# Mutating a nanobody against TcaR

The target was the teicoplanin resistance operon transcriptional regulator TcaR from Ferroglobus.

Target sequence: MFIIIQHPFKFLQTVNKFTMEKLKKLMKPSNIKILFLLESGEKRWSELEKSLNKKQVSESLKELIDLRLVRAEERTRGLKTYKVYSLTKKGKALVKELKTILKILEDE

Starting nanobody, numbered sequentially along the chain: QVQLVESGGGLVQAGGSLRLSCAASERDFDLYVMGWFRQAPGKEREFVAAIRWSGRRTDYADSVKGRFTISRDNNKNTISLQMNSLKPEDTAVYYCAAMFPFFSAGNQHNYTHWGQGTQVTVSS

A model of the two together, with the target as the first chain:
């Protein structure tokens, strides 16, 4: 497929600037781990701490929420409220593509 | 939604053999580490064996090394656990599970997909 771009310098500069910063954050190992832990459904902070330490969970959730890949929601059980974390639609789409990339890198 | 279904459990005499199978219903499990866990009554679930998607790297709990062999058939989307020289201590519900490969295979909390389990009973 041929696509004609009238302003290639601006397009390339925009992709380089924003995409590379997002990729750098995304590719942090704890961020990748959180994304894949959430593939099976929403989880509480305490469930994530079973797989990652407190610092990793805290930093990764903040960054992934900032990237709009993860969302926090409140749940009510009786008189108590608690937070759960889940993949956004964008996060689910990204995990699908990450699986493809990892399959290529790990396949022998 | 992926489903893992175990089969091959049953009653066997001590010293005997049994072969468990785990089939995935749908999904590309090529990326996943597949594992077996077991839980005896009143005990915590424990790691038994795991195999990576390549089929060349396996991990075993010390209690089953040399007696159990995990194998994978990517064409049939199944894994198997060959259990030889069975002991009464191997009596448990055996669970098939899957996790993404960046985690430790021995930590059950890293596994995001679980089967419903199959009973193995070893009589003395």
């Amino acid at each position: 497929m041929f696509i004609i771009i009238q302003h290639p310098f601006k397009f390339l500069q925009t992709v380089n600037k924003f995409t590379m910063e997002k990729l750098k954050k995304l590719m942090k190992p704890s961020n990748i781990k959180i994304l894949f832990l959430l593939e099976s459904g929403e989880k509480r902070w305490s469930e994530l701490e079973k797989s990652l330490n407190k610092k990793q969970v805290s930093e990764s959730l903040k960054e992934l929420i900032d990237l709009r890949l993860v969302r926090a929601e409140e749940r009510t059980r009786g008189l108590k409220t608690y937070k759960v974390y889940s993949l956004t639609k964008k996060g689910k789409a990204l995990v699908k593509e990450l699986k493809t990339i990892l399959k290529i890198l790990e396949d022998e | 939604q992926v489903q893992l279904v175990e089969s091959g459990g049953g009653l066997v005499q001590a010293g005997g053999s049994l072969r468990l199978s785990c089939a995935a219903s749908e999904r590309d499990f090529d990326l996943y580490v597949m594992g077996w866990f077991r839980q005896a009554p009143g005990k915590e679930r424990e790691f038994v064996a795991a195999i990576r998607w390549s089929g060349r790297r396996t991990d075993y709990a010390d209690s089953v090394k040399g007696r159990f062999t995990i194998s994978r058939d990517n064409n049939k989307n199944t894994i198997s656990l060959q259990m030889n020289s069975l002991k009464p201590e191997d009596t448990a519900v055996y669970y098939c599970a899957a996790m993404f490969p960046f985690f430790s295979a021995g930590n059950q909390h890293n596994y995001t997909h679980w089967g419903q389990g199959t009973q193995v009973t070893v009589s003395s």

All structures and binding effects described here were computed, and none was measured.

## Mutant 1: F100W

F100W, in CDR3, was predicted to be neutral. The original phenylalanine packed against target F36 and L102. Tryptophan kept those contacts, reached target E39 and K99, and formed a hydrogen bond with E39. The larger ring evidently fitted, but its extra contacts brought no clear gain, and the starting sequence remained the working design.

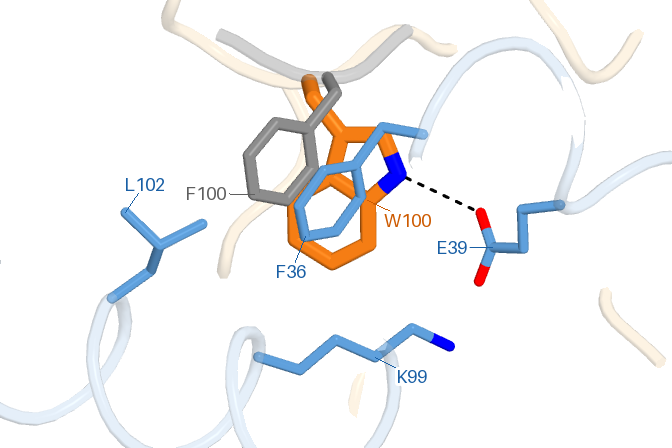
F100W beside target F36, E39, K99 and L102, with the old side chain in gray, the new one in orange and target residues in blue. Throughout, dashed lines are the polar contacts of just the one model drawn; only those that persist from model to model count as bonds in the text.

## Mutant 2: F100Y

Tyrosine at the same position, F100Y, was predicted to be beneficial. Y100 still rested on target F36, gave up L102, and both packed against and hydrogen-bonded to target E39 and K99. Binder Y32 meanwhile lost its own hydrogen bond to E39.

A tyrosine hydroxyl can both donate and accept hydrogen bonds, whereas the ring NH of tryptophan only donates and phenylalanine has no such group. That versatility may have suited a site where an aromatic surface bordered an acid and a base. F100Y entered the working design.

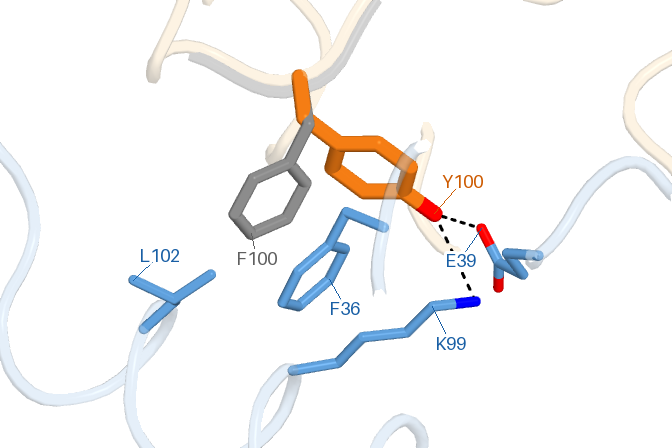
F100Y with target F36, E39, K99 and L102.

## Mutant 3: S54K

The CDR2 mutation S54K was also predicted to be beneficial. Serine had only grazed target E108, and lysine made similarly faint contact with D107, while binder W53 stopped packing against target E106. Direct contacts therefore did not explain the gain. One possibility was longer-range attraction between the added positive charge and the target's acidic tail, formed by E106, D107 and E108. S54K was kept.

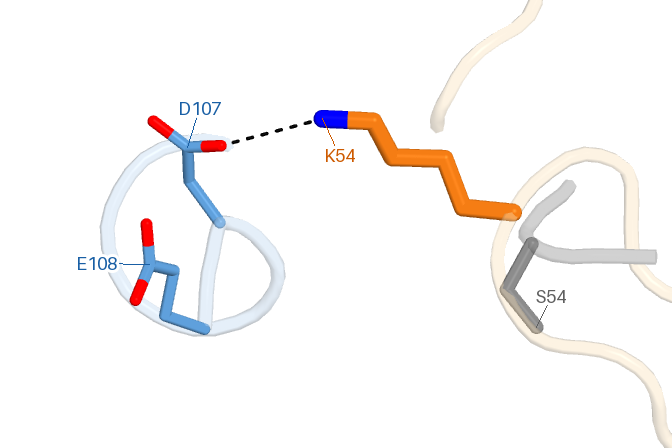
S54K with target D107 and E108.

## Mutant 4: K54H and N107E

Together, K54H in CDR2 and N107E in CDR3 were predicted to be strongly deleterious. H54 only brushed target E106 and E108, and histidine would carry little of the charge that lysine had supplied. Binder N107 had hydrogen-bonded to the backbone of target K50, but glutamate found no stable partner. Binder T112 also lost its packing against target L37.

Either the weaker positive charge near the tail or the missing backbone bond could have mattered, and the pair could not be separated. Neither mutation was kept.

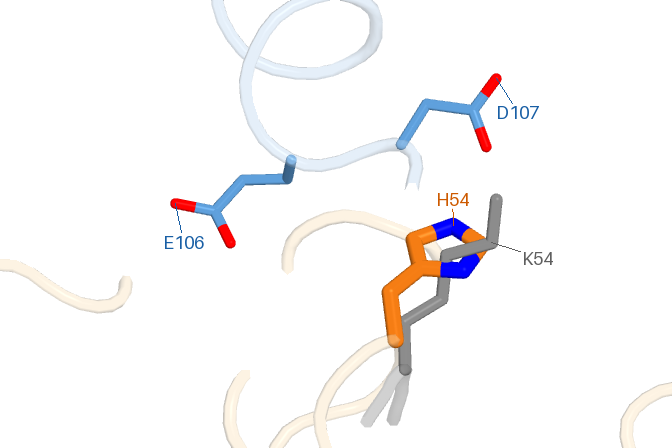
K54H with target E106 and D107.

## Mutant 5: F102Y

Adding a hydroxyl to another CDR3 ring, through F102Y, was predicted to be deleterious. F102 lay against target I32, K33, F36 and L102, a largely nonpolar patch spanning two helices. Tyrosine retained only L102. The hydroxyl probably lacked room or a polar partner there and displaced the ring. The substitution that had helped at binder position 100 thus had the opposite effect in different surroundings, and F102 stayed.

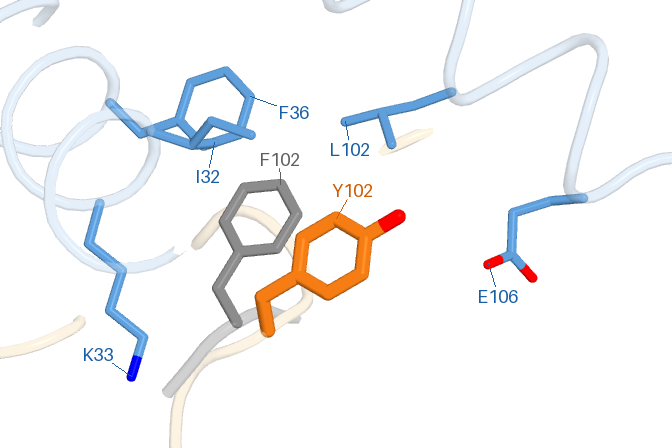
F102Y with target I32, K33, F36, L102 and E106.

## Mutant 6: H109F

For H109F, in CDR3, the predicted effect was neutral. Both histidine and phenylalanine packed against target K50 and made a backbone hydrogen bond with S51. Elsewhere, binder K54 gained packing against target E108. Either flat ring could apparently lie along the lysine's hydrocarbon chain, with no need for the histidine nitrogens. The working design kept H109.

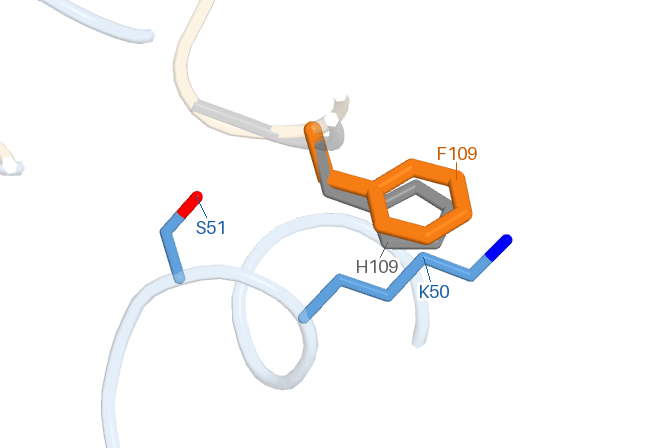
H109F with target K50 and S51.

## Mutant 7: L31F and H109P

Pairing L31F in CDR1 with H109P was predicted to be strongly deleterious. L31 had packed against target K99, L102 and K103, and the bulkier phenylalanine lost K99. P109 preserved the contacts with target K50 and S51, and binder W53 regained target E106.

These modest shifts hardly accounted for so large a penalty. Phenylalanine may have fitted poorly against the helix, or proline may have strained CDR3, but neither was tested alone. Both were discarded.

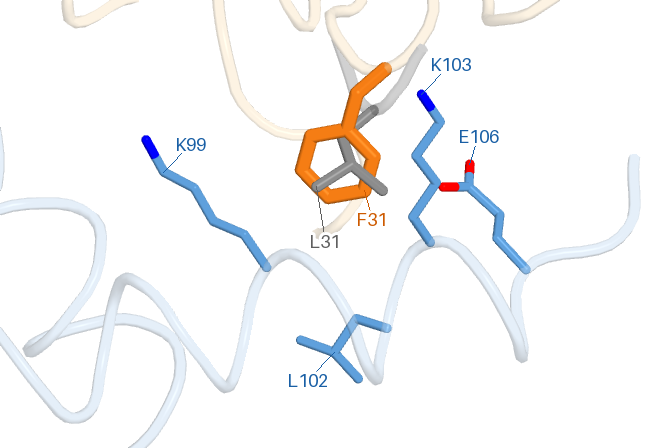
L31F with target K99, L102, K103 and E106.

## Mutant 8: Y32V

Y32V, in CDR1, was predicted to be neutral. Since the introduction of binder Y100, Y32 had made only marginal contact with target E39, and valine made no persistent contact at all. Its aromatic ring seemed to contribute little to the interface by this stage. With nothing gained, Y32 remained.

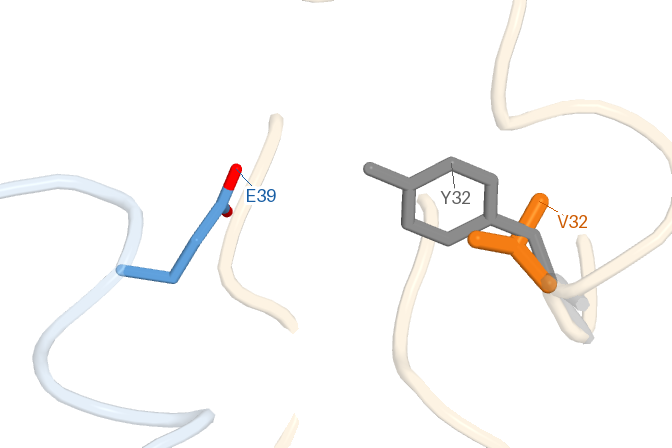
Y32V with target E39.

## Mutant 9: W53R

A beneficial effect was predicted for W53R in CDR2. Tryptophan had no lasting contact with the target in the working design. Arginine hydrogen-bonded to the backbone of target L102 and packed against D107. Its neighbours engaged too: binder R52 formed a salt bridge with target D107, and both R52 and K54 packed against target E108.

Arginine's long, positively charged side chain plausibly suited a helix end, where backbone carbonyls are exposed, followed by a run of acids. W53R joined the working design.

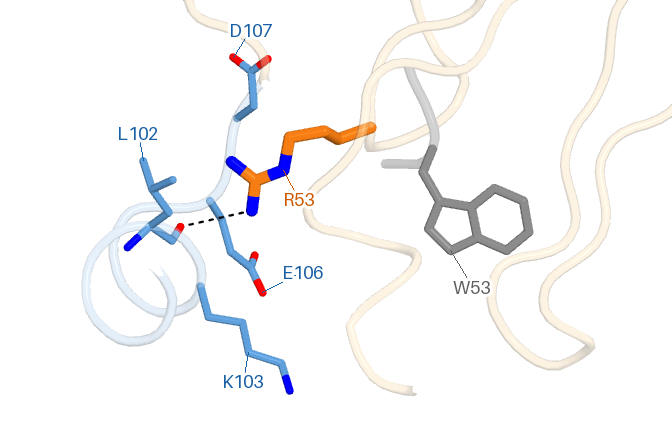
W53R with target L102, K103, E106 and D107.

## Mutant 10: H109F

On the background containing R53, H109F was again predicted to be neutral. The packing against target K50 and the backbone hydrogen bond with S51 survived the exchange. Farther away, binder D28 gained packing against target K103, while Y100 lost its hydrogen bond to target K99. These shifts produced no clear net change, and histidine was retained.

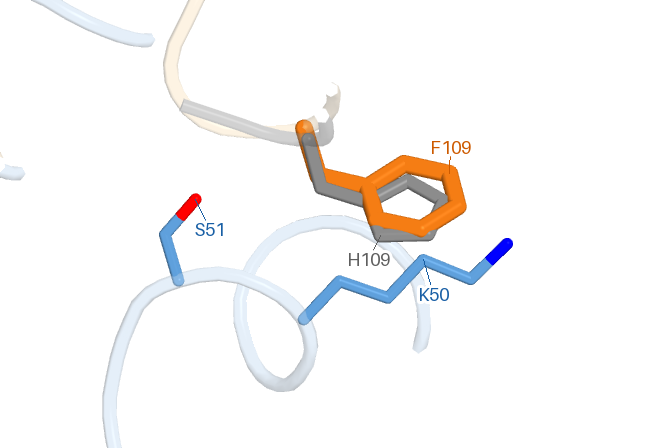
H109F with target K50 and S51.

## Mutant 11: R52H and H109D

The combination of R52H in CDR2 and H109D was predicted to be deleterious. Histidine at position 52 lost arginine's salt bridge with target D107 and its packing against E108. D109 maintained the contacts with target K50 and S51.

The visible loss was at the acidic tail, consistent with a preference for long basic side chains there. However, aspartate also removed the ring at position 109 and might have shared the blame. The working design was unchanged.

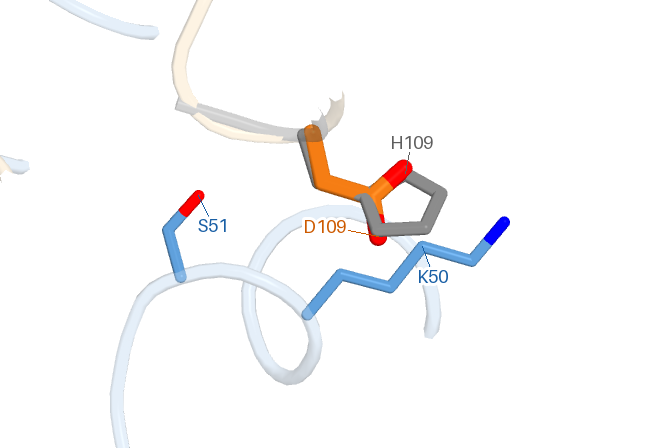
H109D with target K50 and S51.

## Mutant 12: H109Q

On its own, H109Q was predicted to be strongly deleterious. Glutamine still packed against target K50, but the backbone hydrogen bond with S51 disappeared. Binder R52 lost packing against target E108, and Y100 against E39. New contacts appeared between binder Q1 and the backbone of target S40, and between binder F103 and target S51.

Such scattered changes suggested that the whole nanobody had shifted. A ring at position 109 may have helped to seat CDR3: phenylalanine was tolerated, whereas every mutant without a ring of that flat, aromatic kind fared worse, although proline and aspartate came with other mutations. H109Q was dropped.

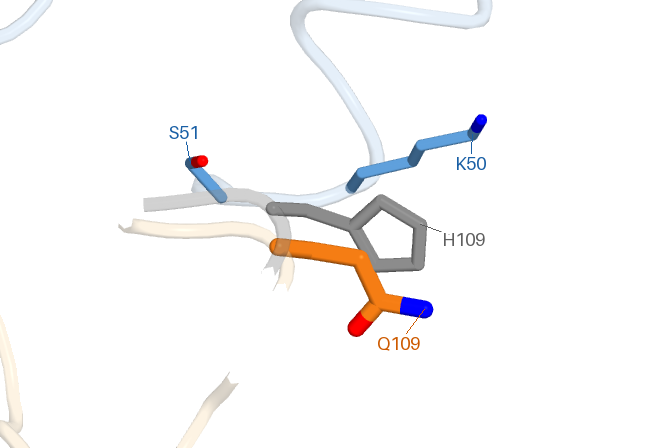
H109Q with target K50 and S51.

## Mutant 13: M99S and H113R

M99S and H113R, both in CDR3, were jointly predicted to be beneficial. Neither methionine nor serine at binder position 99 held a steady contact with the target. H113 had lightly touched target E39 and S40, whereas R113 formed a salt bridge with E39, despite lying near the like charge of target K99.

Binder D28 gained packing against target K103. In CDR2, R53 gained packing against target E106 and lost it against D107, R52 lost its salt bridge with D107, and R56 lost a backbone hydrogen bond with target E108. The new bridge to E39 was a plausible source of the gain, but an effect of M99S on loop shape could not be excluded. Both mutations were carried forward.

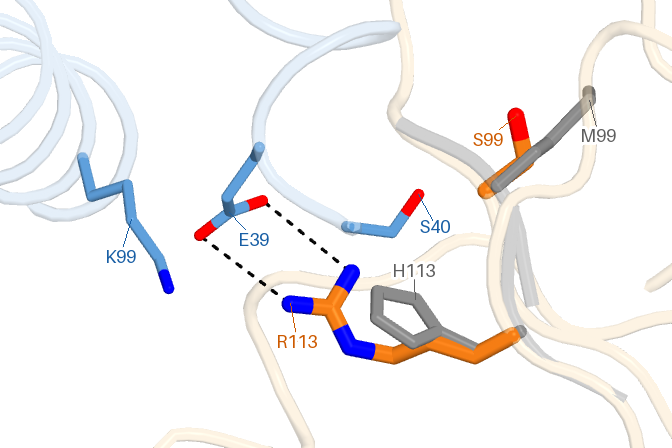
H113R and M99S with target E39, S40 and K99.

## Mutant 14: F102V and H109F

When F102V accompanied H109F, the predicted effect was deleterious. Valine still touched target F36 and L102 but no longer reached I32 or K33. F109 kept the usual contacts with target K50 and S51, and binder R56 and R57 gained contacts with target E108. Valine was probably too small to cover the nonpolar patch, although this mutant alone could not establish that. The pair was set aside.

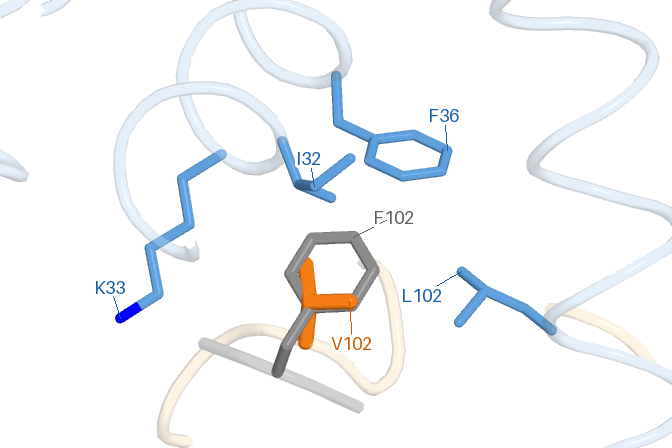
F102V with target I32, K33, F36 and L102.

## Mutant 15: H109F

Made alone on the same working design, H109F was predicted to be neutral, with the contacts to target K50 and S51 intact. This pointed to F102V as the likely cause of the preceding loss. Both tyrosine and valine at binder position 102 had given up target I32 and K33, suggesting that phenylalanine had the appropriate size and polarity. H109 again stayed.

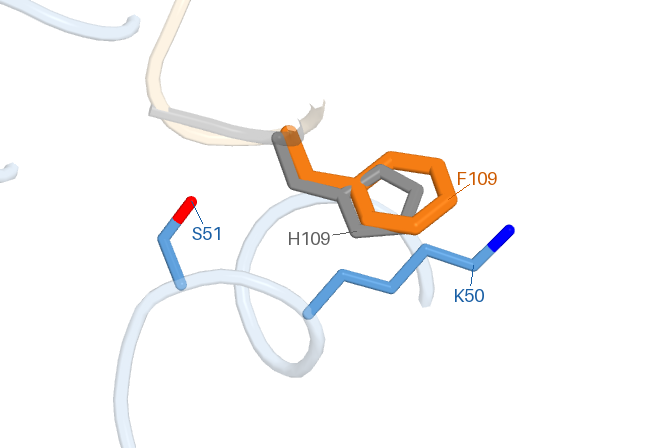
H109F with target K50 and S51.

## Mutant 16: Y100W and R113F

Y100W combined with R113F was predicted to be strongly deleterious. Y100 had packed against target F36 and hydrogen-bonded to E39, and R113 had formed a salt bridge with that same glutamate. The mutant could not be placed reliably on the target, so its contacts could not be interpreted. Tryptophan had been tolerated at position 100 on the starting background, but replacing both partners of E39 with bulky, less polar rings may have been too disruptive. Neither mutation was adopted.

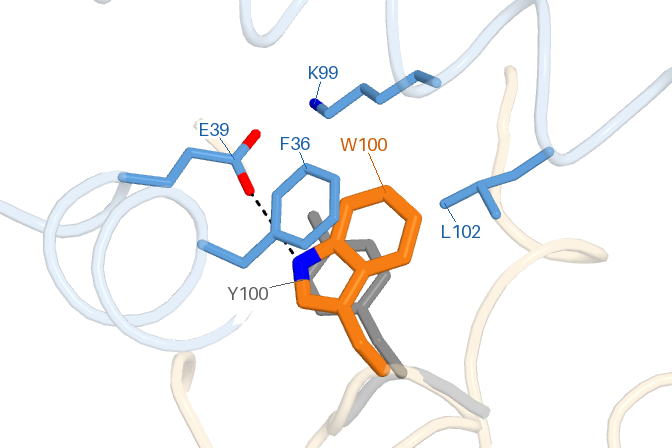
Y100W with target F36, E39, K99 and L102.

## The final design

The best design was mutant 13, which carried W53R, S54K, M99S, F100Y and H113R. It was predicted to bind far better than the starting nanobody, with moderate confidence in the modelled interface.

Final sequence: QVQLVESGGGLVQAGGSLRLSCAASERDFDLYVMGWFRQAPGKEREFVAAIRRKGRRTDYADSVKGRFTISRDNNKNTISLQMNSLKPEDTAVYYCAASYPFFSAGNQHNYTRWGQGTQVTVSS

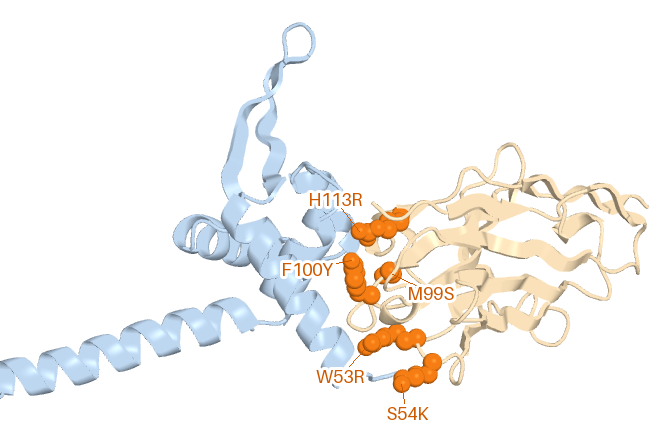
The whole final complex, with the target in pale blue, the binder in pale orange and side chains that differ from the start as orange spheres.

## What the predictions favored against TcaR

The predictions favored an aromatic CDR3 against the target's helices. Binder F102 covered target I32, K33, F36 and L102, supported by F103 against K33 and L37. At the polar edge, tyrosine was preferred at position 100, where it contacted target F36 and E39. R113 also paired with E39, though it was introduced only alongside M99S.

Near target K50 and S51, binder position 109 accepted histidine or phenylalanine, while N107 and N110 supplied hydrogen bonds. The acidic tail favored a basic CDR2, with R53 and K54 each predicted to help and R52 and R56 lying against target E108. In CDR1, D28 paired with target K103 and L31 packed against K99 and L102, whereas Y32 appeared dispensable.

The predictions argued against adding a hydroxyl or reducing size at binder position 102, and against glutamine at 109. With less certainty, because the mutations came in pairs, they also disfavored removing positive charge from CDR2, replacing N107 with glutamate, combining L31F with H109P, and exchanging both partners of target E39 for bulky aromatics.